# Reading a Helical Face: How a Small Binder Meets a DUF1844 Protein

What do you do with a phenylalanine that sits on a helix and shows its broad, greasy ring to the solvent? Here it is the centre of the site. The target is a DUF1844 domain-containing protein from the Bacteroidota/Chlorobiota group, and the binder is a minibinder of 71 residues.

Target sequence: MEKVNELFKSLVYSFHFQTMMNLGKIKNPVSDKIEKDLNAAEMSIDILEMLKTKTAGNLDESEVRFLDAVLTEVRMNYASEKSKPEEITDSGKEEEKNT

Starting binder sequence: PSKEEMIKLVEKMIELIDGSKNLFLKTNIRPFFVRSLERLKNTDDPEEMRKTIEKAARMGAIVVKYLAMEN

Here is the predicted structure of the unmutated complex.
């Protein structure tokens, strides 16, 4: 049980880290760049949601609380990033806004 | 901070990870700090050292967050 719990938590951390990179909250440590990809972030969140559904009734209380905390955070950050205007570099229209 | 202070800070992060039971940190994050340590030991360029420690500090905040989540 302890080994299984540690593996489960490690998997959840992996998706949290990956989601936060795709939301632009963590730089990719290999490329050293912010690499936002909201579609990939959504996929990672969907996987975490699937894990919650598939493990229902089989997690101890600390695992449930941990997974729920992760989901709450990534959902909130995704909604925040999704509601932002599309980020476009200003190369070519610095003046639509009257400077 | 001095080169020695930067090296000590990165070494402390590795020690923190090694003293934990967090499998994700040990397998996925520790290698980043090992690379940071090697870069600091093998460069004389102050700008490269500064960039390296800044990246390590940002990753260190994530380590602290994940270790706090274990409690």
């Amino acid at each position: 049980m302890e080994k299984v719990n540690e593996l489960f938590k490690s998997l959840v951390y992996s998706f949290h880290f990956q989601t936060m990179m795709n939301l632009g909250k963590i730089k990719n440590p290999v490329s050293d760049k912010i690499e936002k990809d909201l579609n990939a972030a959504e996929m990672s969140i969907d996987i975490l949601e699937m894990l919650k559904t598939k493990t229902a009734g089989n997690l101890d209380e600390s695992e449930v609380r941990f997974l729920d905390a992760v989901l709450t955070e990534v959902r909130m950050n995704y909604a925040s990033e999704k509601s932002k205007p599309e980020e476009i570099t200003d190369s070519g229209k610095e003046e639509e806004k009257n400077t | 901070p001095s080169k020695e202070e930067m090296i000590k800070l990165v070494e402390k992060m590795i020690e923190l990870i090694d003293g934990s039971k967090n499998l994700f940190l040990k397998t996925n994050i520790r290698p980043f700090f090992v690379r940071s340590l090697e870069r600091l030991k093998n460069t004389d360029d102050p700008e490269e050292m500064r960039k390296t420690i800044e990246k390590a500090a940002r990753m260190g905040a994530i380590v602290v967050k994940y270790l706090a989540m274990e409690n």

That ring is Phe17 of the target. Along its helix lie Leu7, Ser10, Tyr13 and His16. Beside it runs a loop with Lys25, Ile26, Lys27, Pro29 and Asp32, and a second helix contributes Phe66 and Glu73. So the surface is greasy in the middle and charged at the edges.

Structures and outcomes alike are computed, not measured: each effect comes from comparing how a structure prediction model scores the interfaces. Each variant is compared with the template, the best design so far, which at first is the starting binder.

## R58H/I62V

On the binder's third helix, Arg58 lies along the target's Lys27, positive beside positive, while Ile62 rests against Phe17 and Ile26. What happens if the arginine becomes histidine and the isoleucine loses a carbon as valine?

The variant is predicted to bind about as well, so the template stays. His58 now only grazes Lys27, while Val62 keeps both neighbours. Perhaps relief from like charge offsets the lost contact.

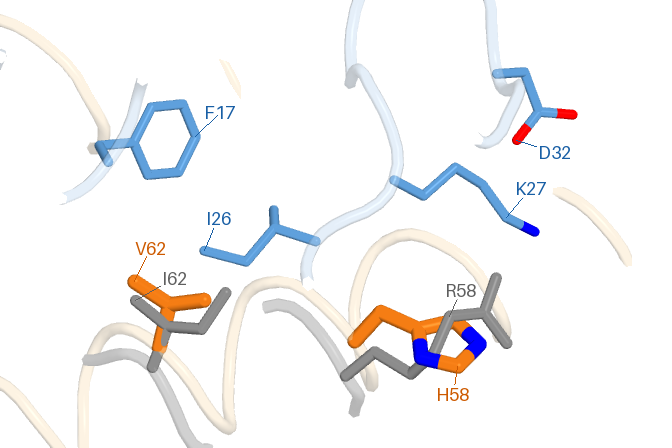
The mutations R58H and I62V (old side chains gray, new ones orange), with the target's Phe17, Ile26, Lys27 and Asp32 in blue. Here and below, any dashes link polar atoms that lie close in one sampled model; a bond that most other predictions lack is treated as absent in the text.

## F32Y/K65R

Phe32, on the binder's second helix, lies against the target's Pro29, and Lys65 forms a salt bridge with Glu73. Can tyrosine replace the one and arginine the other, given that ring and charge are both preserved?

This variant is predicted to bind much worse, and neither mutation is kept. The model settles on no reliable placement, so the new contacts cannot be read and the cause stays open.

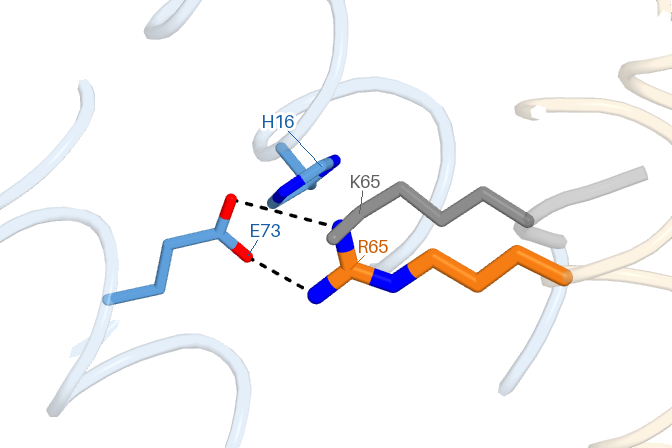
The mutation K65R, with the target's His16 and Glu73.

## R35G/E70K

Arg35 has no steady partner on the target, and Glu70, near the end of the third helix, just brushes Tyr13. Does it matter if the first shrinks to glycine and the second reverses its charge?

The modelled interface is essentially unchanged, and the template stands. Lys70 brushes Phe66 instead. Elsewhere, Met69 gains Tyr13 and His16 while Phe32 loses Pro29, a trade that may explain the balance.

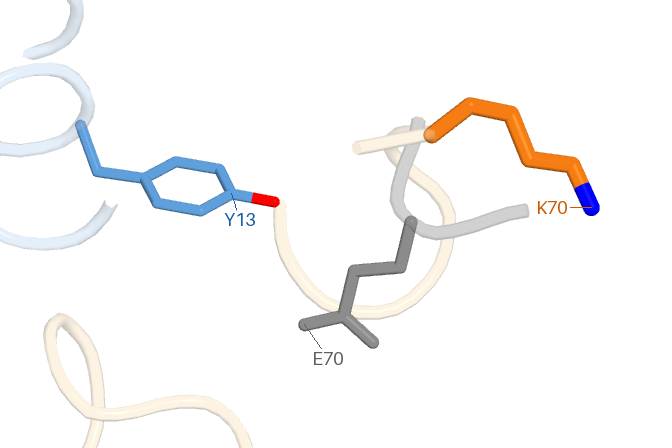
The mutation E70K, with the target's Tyr13.

## K55D/E70D

Lys55 of the binder lies against the target's Asp32, with Lys27 also nearby. Glu70 is still brushing Tyr13. What if position 55 turns from positive to negative, and position 70 keeps its charge on a shorter side chain?

The modelled interface improves greatly, and both mutations enter the template. Asp55 forms a salt bridge with Lys27, though it also sits near the like-charged Asp32, which the binder's Lys51 now pairs with. Asp70 hydrogen-bonds to Tyr13. Better-matched charge around the loop is a likely contributor, but the two mutations cannot be separated.

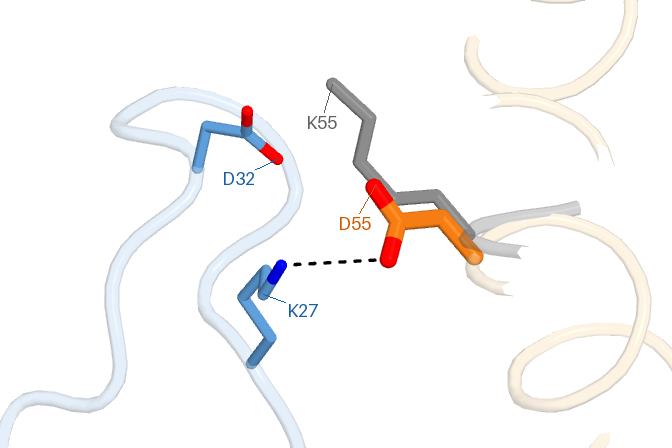
The mutation K55D, with the target's Lys27 and Asp32.

## I62V/K65R

Ile62 still touches Phe17 and Ile26, and Lys65 still pairs with Glu73. How does the new template take valine and arginine at these places?

It is predicted to bind much worse with them, so they are dropped. Arg65 does keep the salt bridge, but the pose shifts: Val62 holds only Ile26, and the binder's Tyr66 comes away from Phe17. Lost greasy contact around Phe17 is a plausible reason.

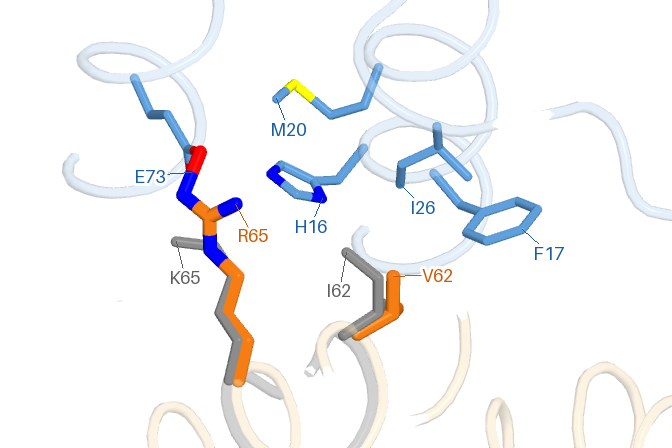
The mutations I62V and K65R, with the target's His16, Phe17, Met20, Ile26 and Glu73.

## N22L/L23I

Where the binder's loop meets its second helix, Asn22 grazes Tyr13 and Leu23 nestles against Leu7 and Ser10. Would a greasier residue at 22, and a differently branched one at 23, suit this corner?

The modelled interface deteriorates sharply, and the template is unchanged. Leu22 does gain Tyr13, and the backbone of Ile23 hydrogen-bonds to Ser10. Yet Asp70 loses its bond to Tyr13 and ends up near Glu6, negative beside negative, which probably hurts.

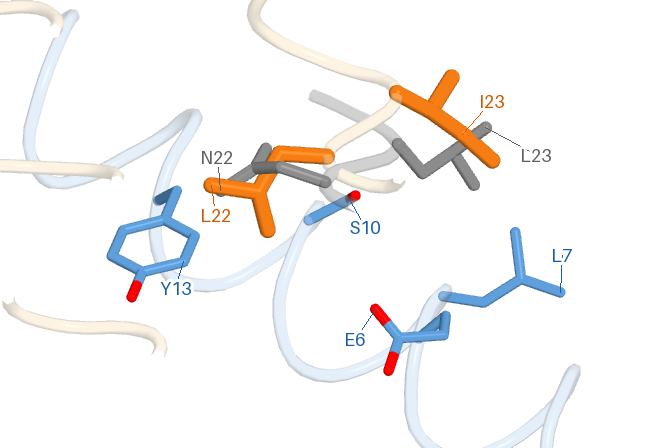
The mutations N22L and L23I, with the target's Glu6, Leu7, Ser10 and Tyr13.

## F24N/D55N/I62F/Y66F

Now four contact residues change at once. Phe24 lies among Ser10, Tyr13, Ser14 and Phe17; Asp55 pairs with Lys27; Ile62 covers Phe17 and Ile26; Tyr66 touches Tyr13, His16 and Phe17 and hydrogen-bonds to the first two. Can asparagine, asparagine, phenylalanine and phenylalanine do their work?

The variant is predicted to bind about equally well, and the template remains. But the model places the binder differently, and none of the four keeps a steady contact. These contacts do not explain the tie, which therefore says little about the original site.

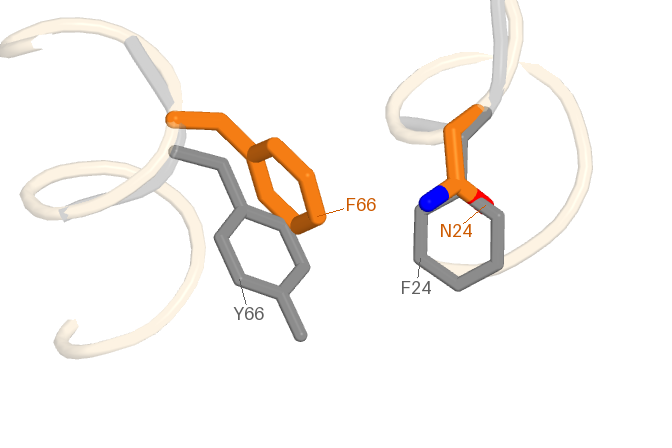
The mutations F24N and Y66F, with the old binder laid onto the new pose and no target residue close enough to be drawn.

## M69L/D70N

Met69 touches Tyr13 and Phe66, next to the Asp70 that hydrogen-bonds to Tyr13. Is a leucine greasy enough for the first job, and an uncharged asparagine polar enough for the second?

Much weaker binding is predicted, and neither mutation is adopted. With no trustworthy pose to inspect, the contacts offer no explanation.

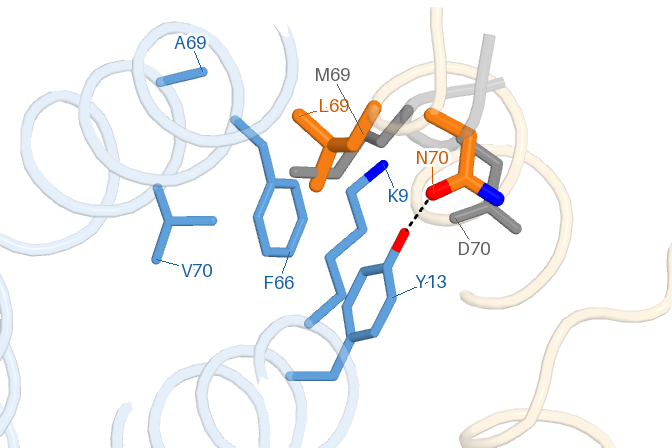
The mutations M69L and D70N, with the target's Lys9, Tyr13, Phe66, Ala69 and Val70.

## I29M/D55E/Y66K/M69R

Ile29 rests on Phe17, Asp55 pairs with Lys27, Tyr66 holds Tyr13 and His16, and Met69 touches Tyr13 and Phe66. What becomes of the site with methionine, glutamate, lysine and arginine there?

No real change is predicted, so the template carries on. Again the binder sits in a different pose, with none of the four in steady contact. The listed contacts give no reason for the tie.

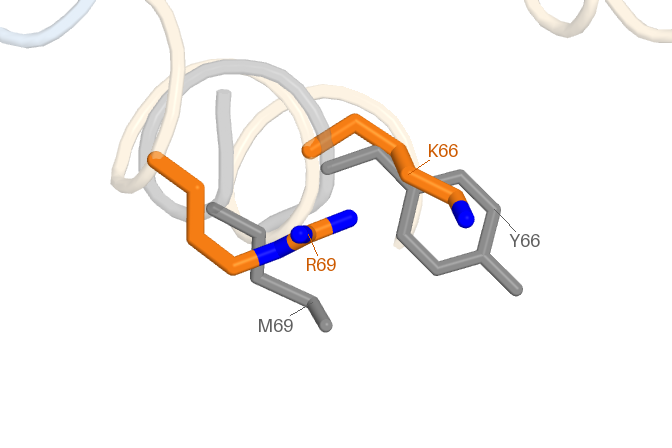
The mutations Y66K and M69R, with the old binder laid onto the new pose and no target residue close enough to be drawn.

## F32Y/S36K/R58H/N71Q

Phe32 rests on Pro29, Arg58 sits near the like-charged Lys27, and Ser36 and Asn71 have no steady partner. What if they become tyrosine, histidine, lysine and glutamine, in that order?

The modelled interface improves greatly, and all four mutations join the template. Tyr32 keeps Pro29 and adds a hydrogen bond to Asp32. Lys36 forms a salt bridge with that same aspartate, taking over from Lys51. His58 lies against Ile26 and Lys27 and hydrogen-bonds to the backbone of Lys27. Gln71 still touches nothing steadily. New polar and charged partners around the loop probably help, though their shares are unknown.

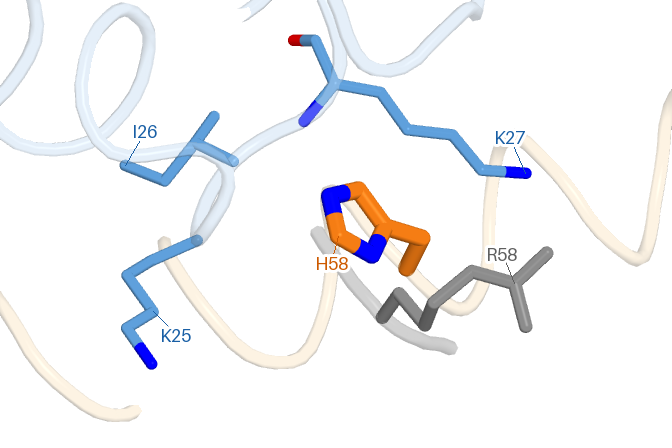
The mutation R58H, with the target's Lys25, Ile26 and Lys27.

## K21Y/F24Y/R35Q/D55N

In the new template, Phe24 also has a backbone hydrogen bond to Ser10, and Asp55 still pairs with Lys27. Lys21 grazes Glu6, and Arg35 grazes Pro29. Could tyrosine serve at 21 and 24, glutamine at 35 and asparagine at 55?

The variant is predicted to bind much worse, and the template holds. The pose is a different one, and all four positions lose their contacts. Asparagine cannot supply the charge that Asp55 offers Lys27, which may be part of the cost.

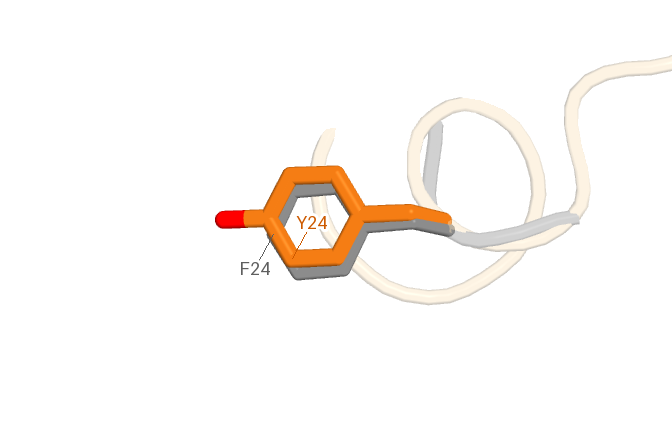
The mutation F24Y, with the old binder laid onto the new pose and no target residue close enough to be drawn.

## L23V/K36H

Leu23 sits against Leu7 and Ser10, and Lys36 holds Asp32 by a salt bridge. Are a shorter valine and a histidine adequate stand-ins?

The modelled interface deteriorates badly, so both are left out. The binder is placed elsewhere, and neither residue finds a steady partner. Valine's smaller size and histidine's weaker positive charge may each loosen the original fit.

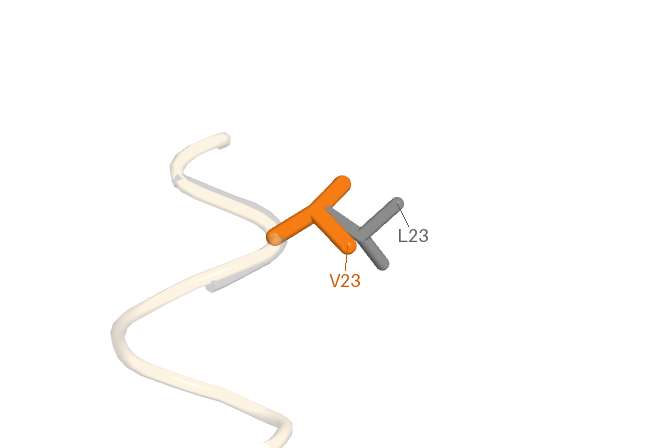
The mutation L23V, with the old binder laid onto the new pose and no target residue close enough to be drawn.

## M49L/M59I/I62V/K65R

Met59 reaches Phe17 and Pro29, Ile62 covers Phe17 and Ile26, Lys65 pairs with Glu73, and Met49 touches nothing steadily. Does the third helix accept leucine at 49, isoleucine at 59, valine at 62 and arginine at 65?

Binding is predicted to be much worse, and the template is kept. Val62 and Arg65 retain their partners, but Ile59 only skims Ile26 and Lys27, and Tyr32 loses some contact with Asp32. The shorter side chain at 59 is one plausible cause.

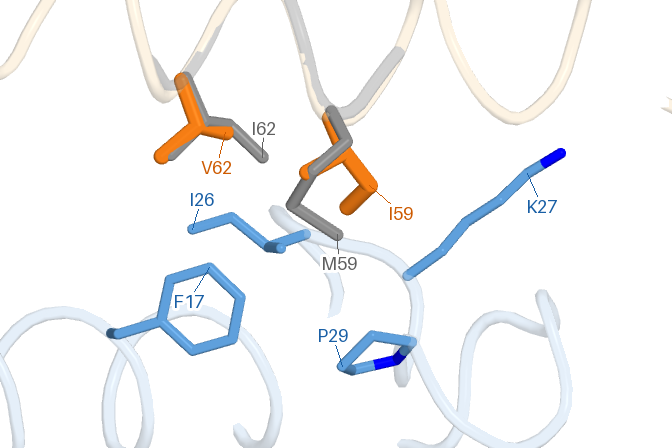
The mutations M59I and I62V, with the target's Phe17, Ile26, Lys27 and Pro29.

## F24I/Y66L

Phe24 and Tyr66 are the two aromatic residues flanking Tyr13 and Phe17, and Tyr66 now also hydrogen-bonds to the backbone of Phe17. Is grease without a ring sufficient at both?

The variant is predicted to bind much worse, and the rings stay in the template. The pose shifts, both positions lose their contacts, and Leu23 and Tyr32 lose partners too. Leucine has no polar group to replace the tyrosine's, a likely part of the loss.

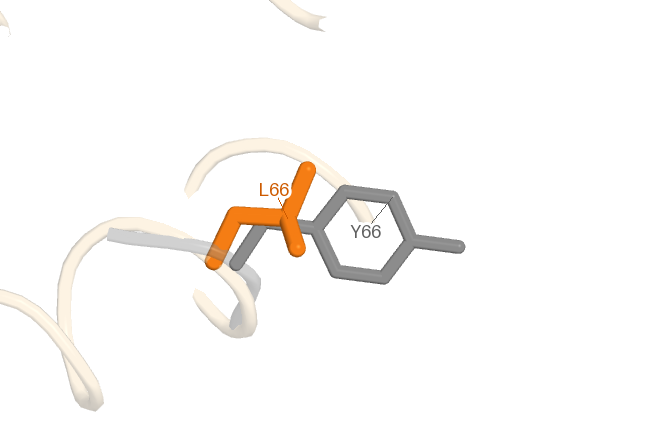
The mutation Y66L, with the old binder laid onto the new pose and no target residue close enough to be drawn.

## R35Y/D55L/I62F/Y66L

Arg35 grazes Pro29, Asp55 pairs with Lys27, Ile62 covers Phe17 and Ile26, and Tyr66 holds the helix by contact and hydrogen bonds. Suppose they become tyrosine, leucine, phenylalanine and leucine: does a greasier face gain or lose?

It loses heavily in the prediction, and the template stays put. No dependable pose emerges, so contacts cannot say why. Leucine at 55 does give up the charge that met Lys27.

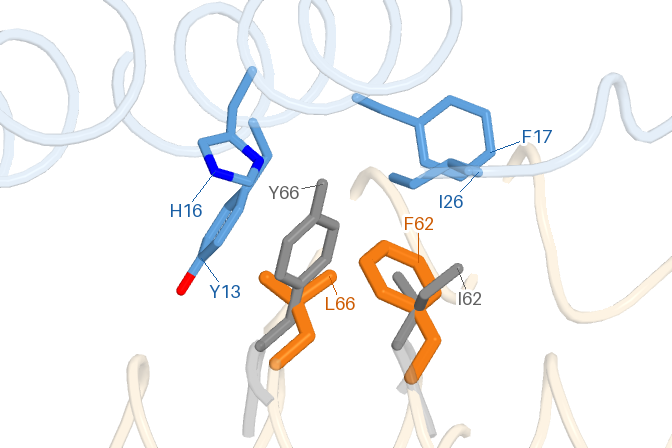
The mutations I62F and Y66L, with the variant laid onto the earlier design's pose and the target's Tyr13, His16, Phe17 and Ile26 shown.

## E15D/M49L/M59I/I62V

Three mutations return, M49L, M59I and I62V, but Lys65 is left alone and Glu15, which has no steady contact, becomes aspartate. Met59 and Ile62 start from the same greasy contacts as before. What does this version tell us?

It is predicted to bind worse, though the drop is smaller than when K65R was present. The template is unchanged. Ile59 again only skims its neighbours, now Phe17, Ile26 and Lys27, while Val62 keeps its own. That hints at an extra cost from K65R, though E15D also differs between the two variants.

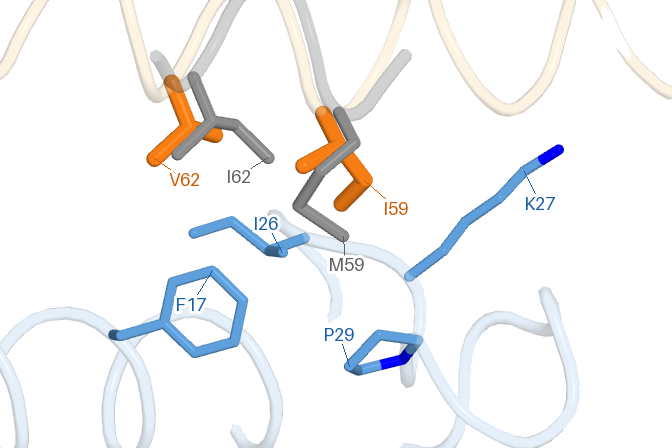
The mutations M59I and I62V, with the target's Phe17, Ile26, Lys27 and Pro29.

## D55N/H58Y/K65Y/M69V

Asp55 and His58 both engage Lys27, Lys65 pairs with Glu73, and Met69 touches Tyr13. Can asparagine, two tyrosines and a valine hold the same ground?

Much worse binding is predicted, and none of them is kept. The model turns to a different pose in which all four lack steady contacts. Two charged partnerships lose their charge, a reasonable suspect.

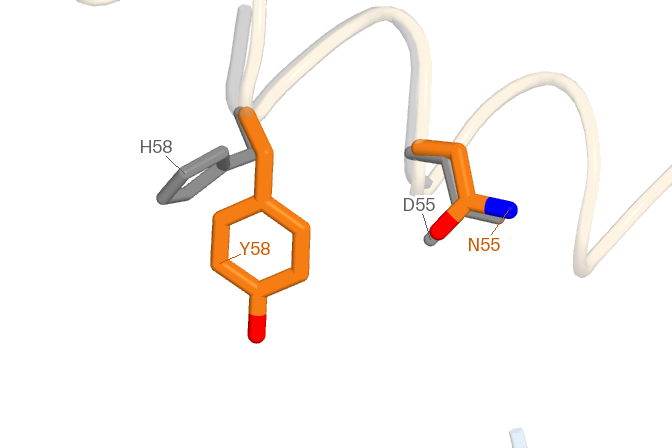
The mutations D55N and H58Y, with the old binder laid onto the new pose and no target residue close enough to be drawn.

## K21M/N22D/F24M/H58R

Lys21 grazes Glu6, Asn22 touches Tyr13, Phe24 lies among Ser10, Tyr13, Ser14 and Phe17, and His58 engages Ile26 and Lys27. What if they become methionine, aspartate, methionine and arginine?

The modelled interface deteriorates strongly, and the template survives intact. The pose differs again, and all four contacts vanish. Methionine lacks the ring of Phe24, and Arg58 would bring back positive charge near Lys27; either could matter.

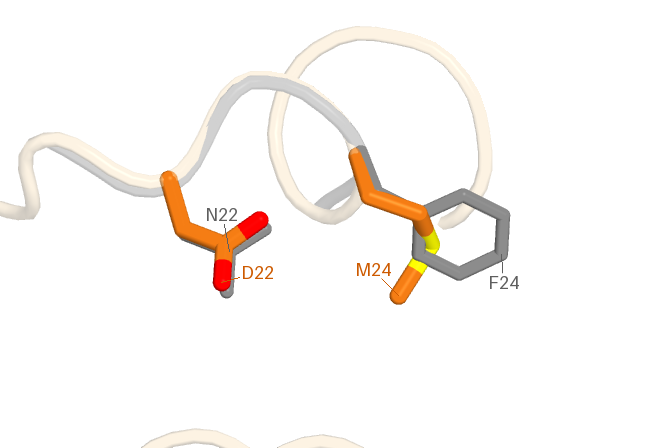
The mutations N22D and F24M, with the old binder laid onto the new pose and no target residue close enough to be drawn.

## The Final Design

The best design overall is the starting binder with K55D/E70D and F32Y/S36K/R58H/N71Q. It is predicted to bind much better than the start, with a confidently modelled interface.

Final binder sequence: PSKEEMIKLVEKMIELIDGSKNLFLKTNIRPYFVRKLERLKNTDDPEEMRKTIEDAAHMGAIVVKYLAMDQ

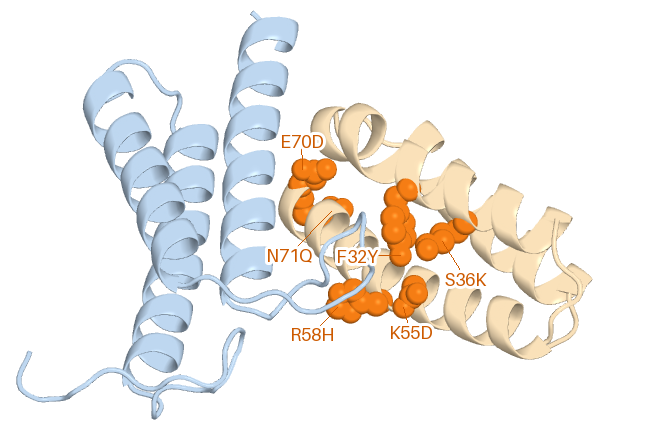
The whole final complex, target pale blue and binder pale orange, with the side chains that differ from the start as orange spheres.

## What This Target Wants from a Binder

What, then, do the predictions favor? Around Phe17, they favor a snug greasy cover: Phe24, Ile29, Met59 and Ile62. Isoleucine, methionine or tyrosine at 24 appears only in much weaker variants, and isoleucine at 59 only in weaker ones. Valine at 62 can keep its contacts, and its own effect is unresolved.

Along the helix, Leu23 suits Leu7 and Ser10, and Tyr66 offers both a ring and polar groups to Tyr13, His16 and Phe17. Leucine at 66 coincides with large losses. Phenylalanine and lysine there appear only in ties where the binder has moved, so they are no evidence of a good substitute. Met69 and Asp70 complete the contact with Tyr13.

At the loop, the favored pattern is opposite charge: Asp55 for Lys27, and Lys36 for Asp32, with Tyr32 and His58 adding hydrogen bonds. These residues arrived in groups, so their separate worth is unknown. On the second helix, Lys65 answers Glu73. Arginine keeps that salt bridge in some variants, yet every variant carrying it is predicted to bind much worse, always in company with other mutations.

What should be avoided? The predictions speak against stacking positive charge near Lys27, removing the charge at 55, and exchanging several contact residues together, which often sends the modelled binder to another pose. Positions 15, 49 and 71 touch nothing steadily, so the contacts give little guidance there.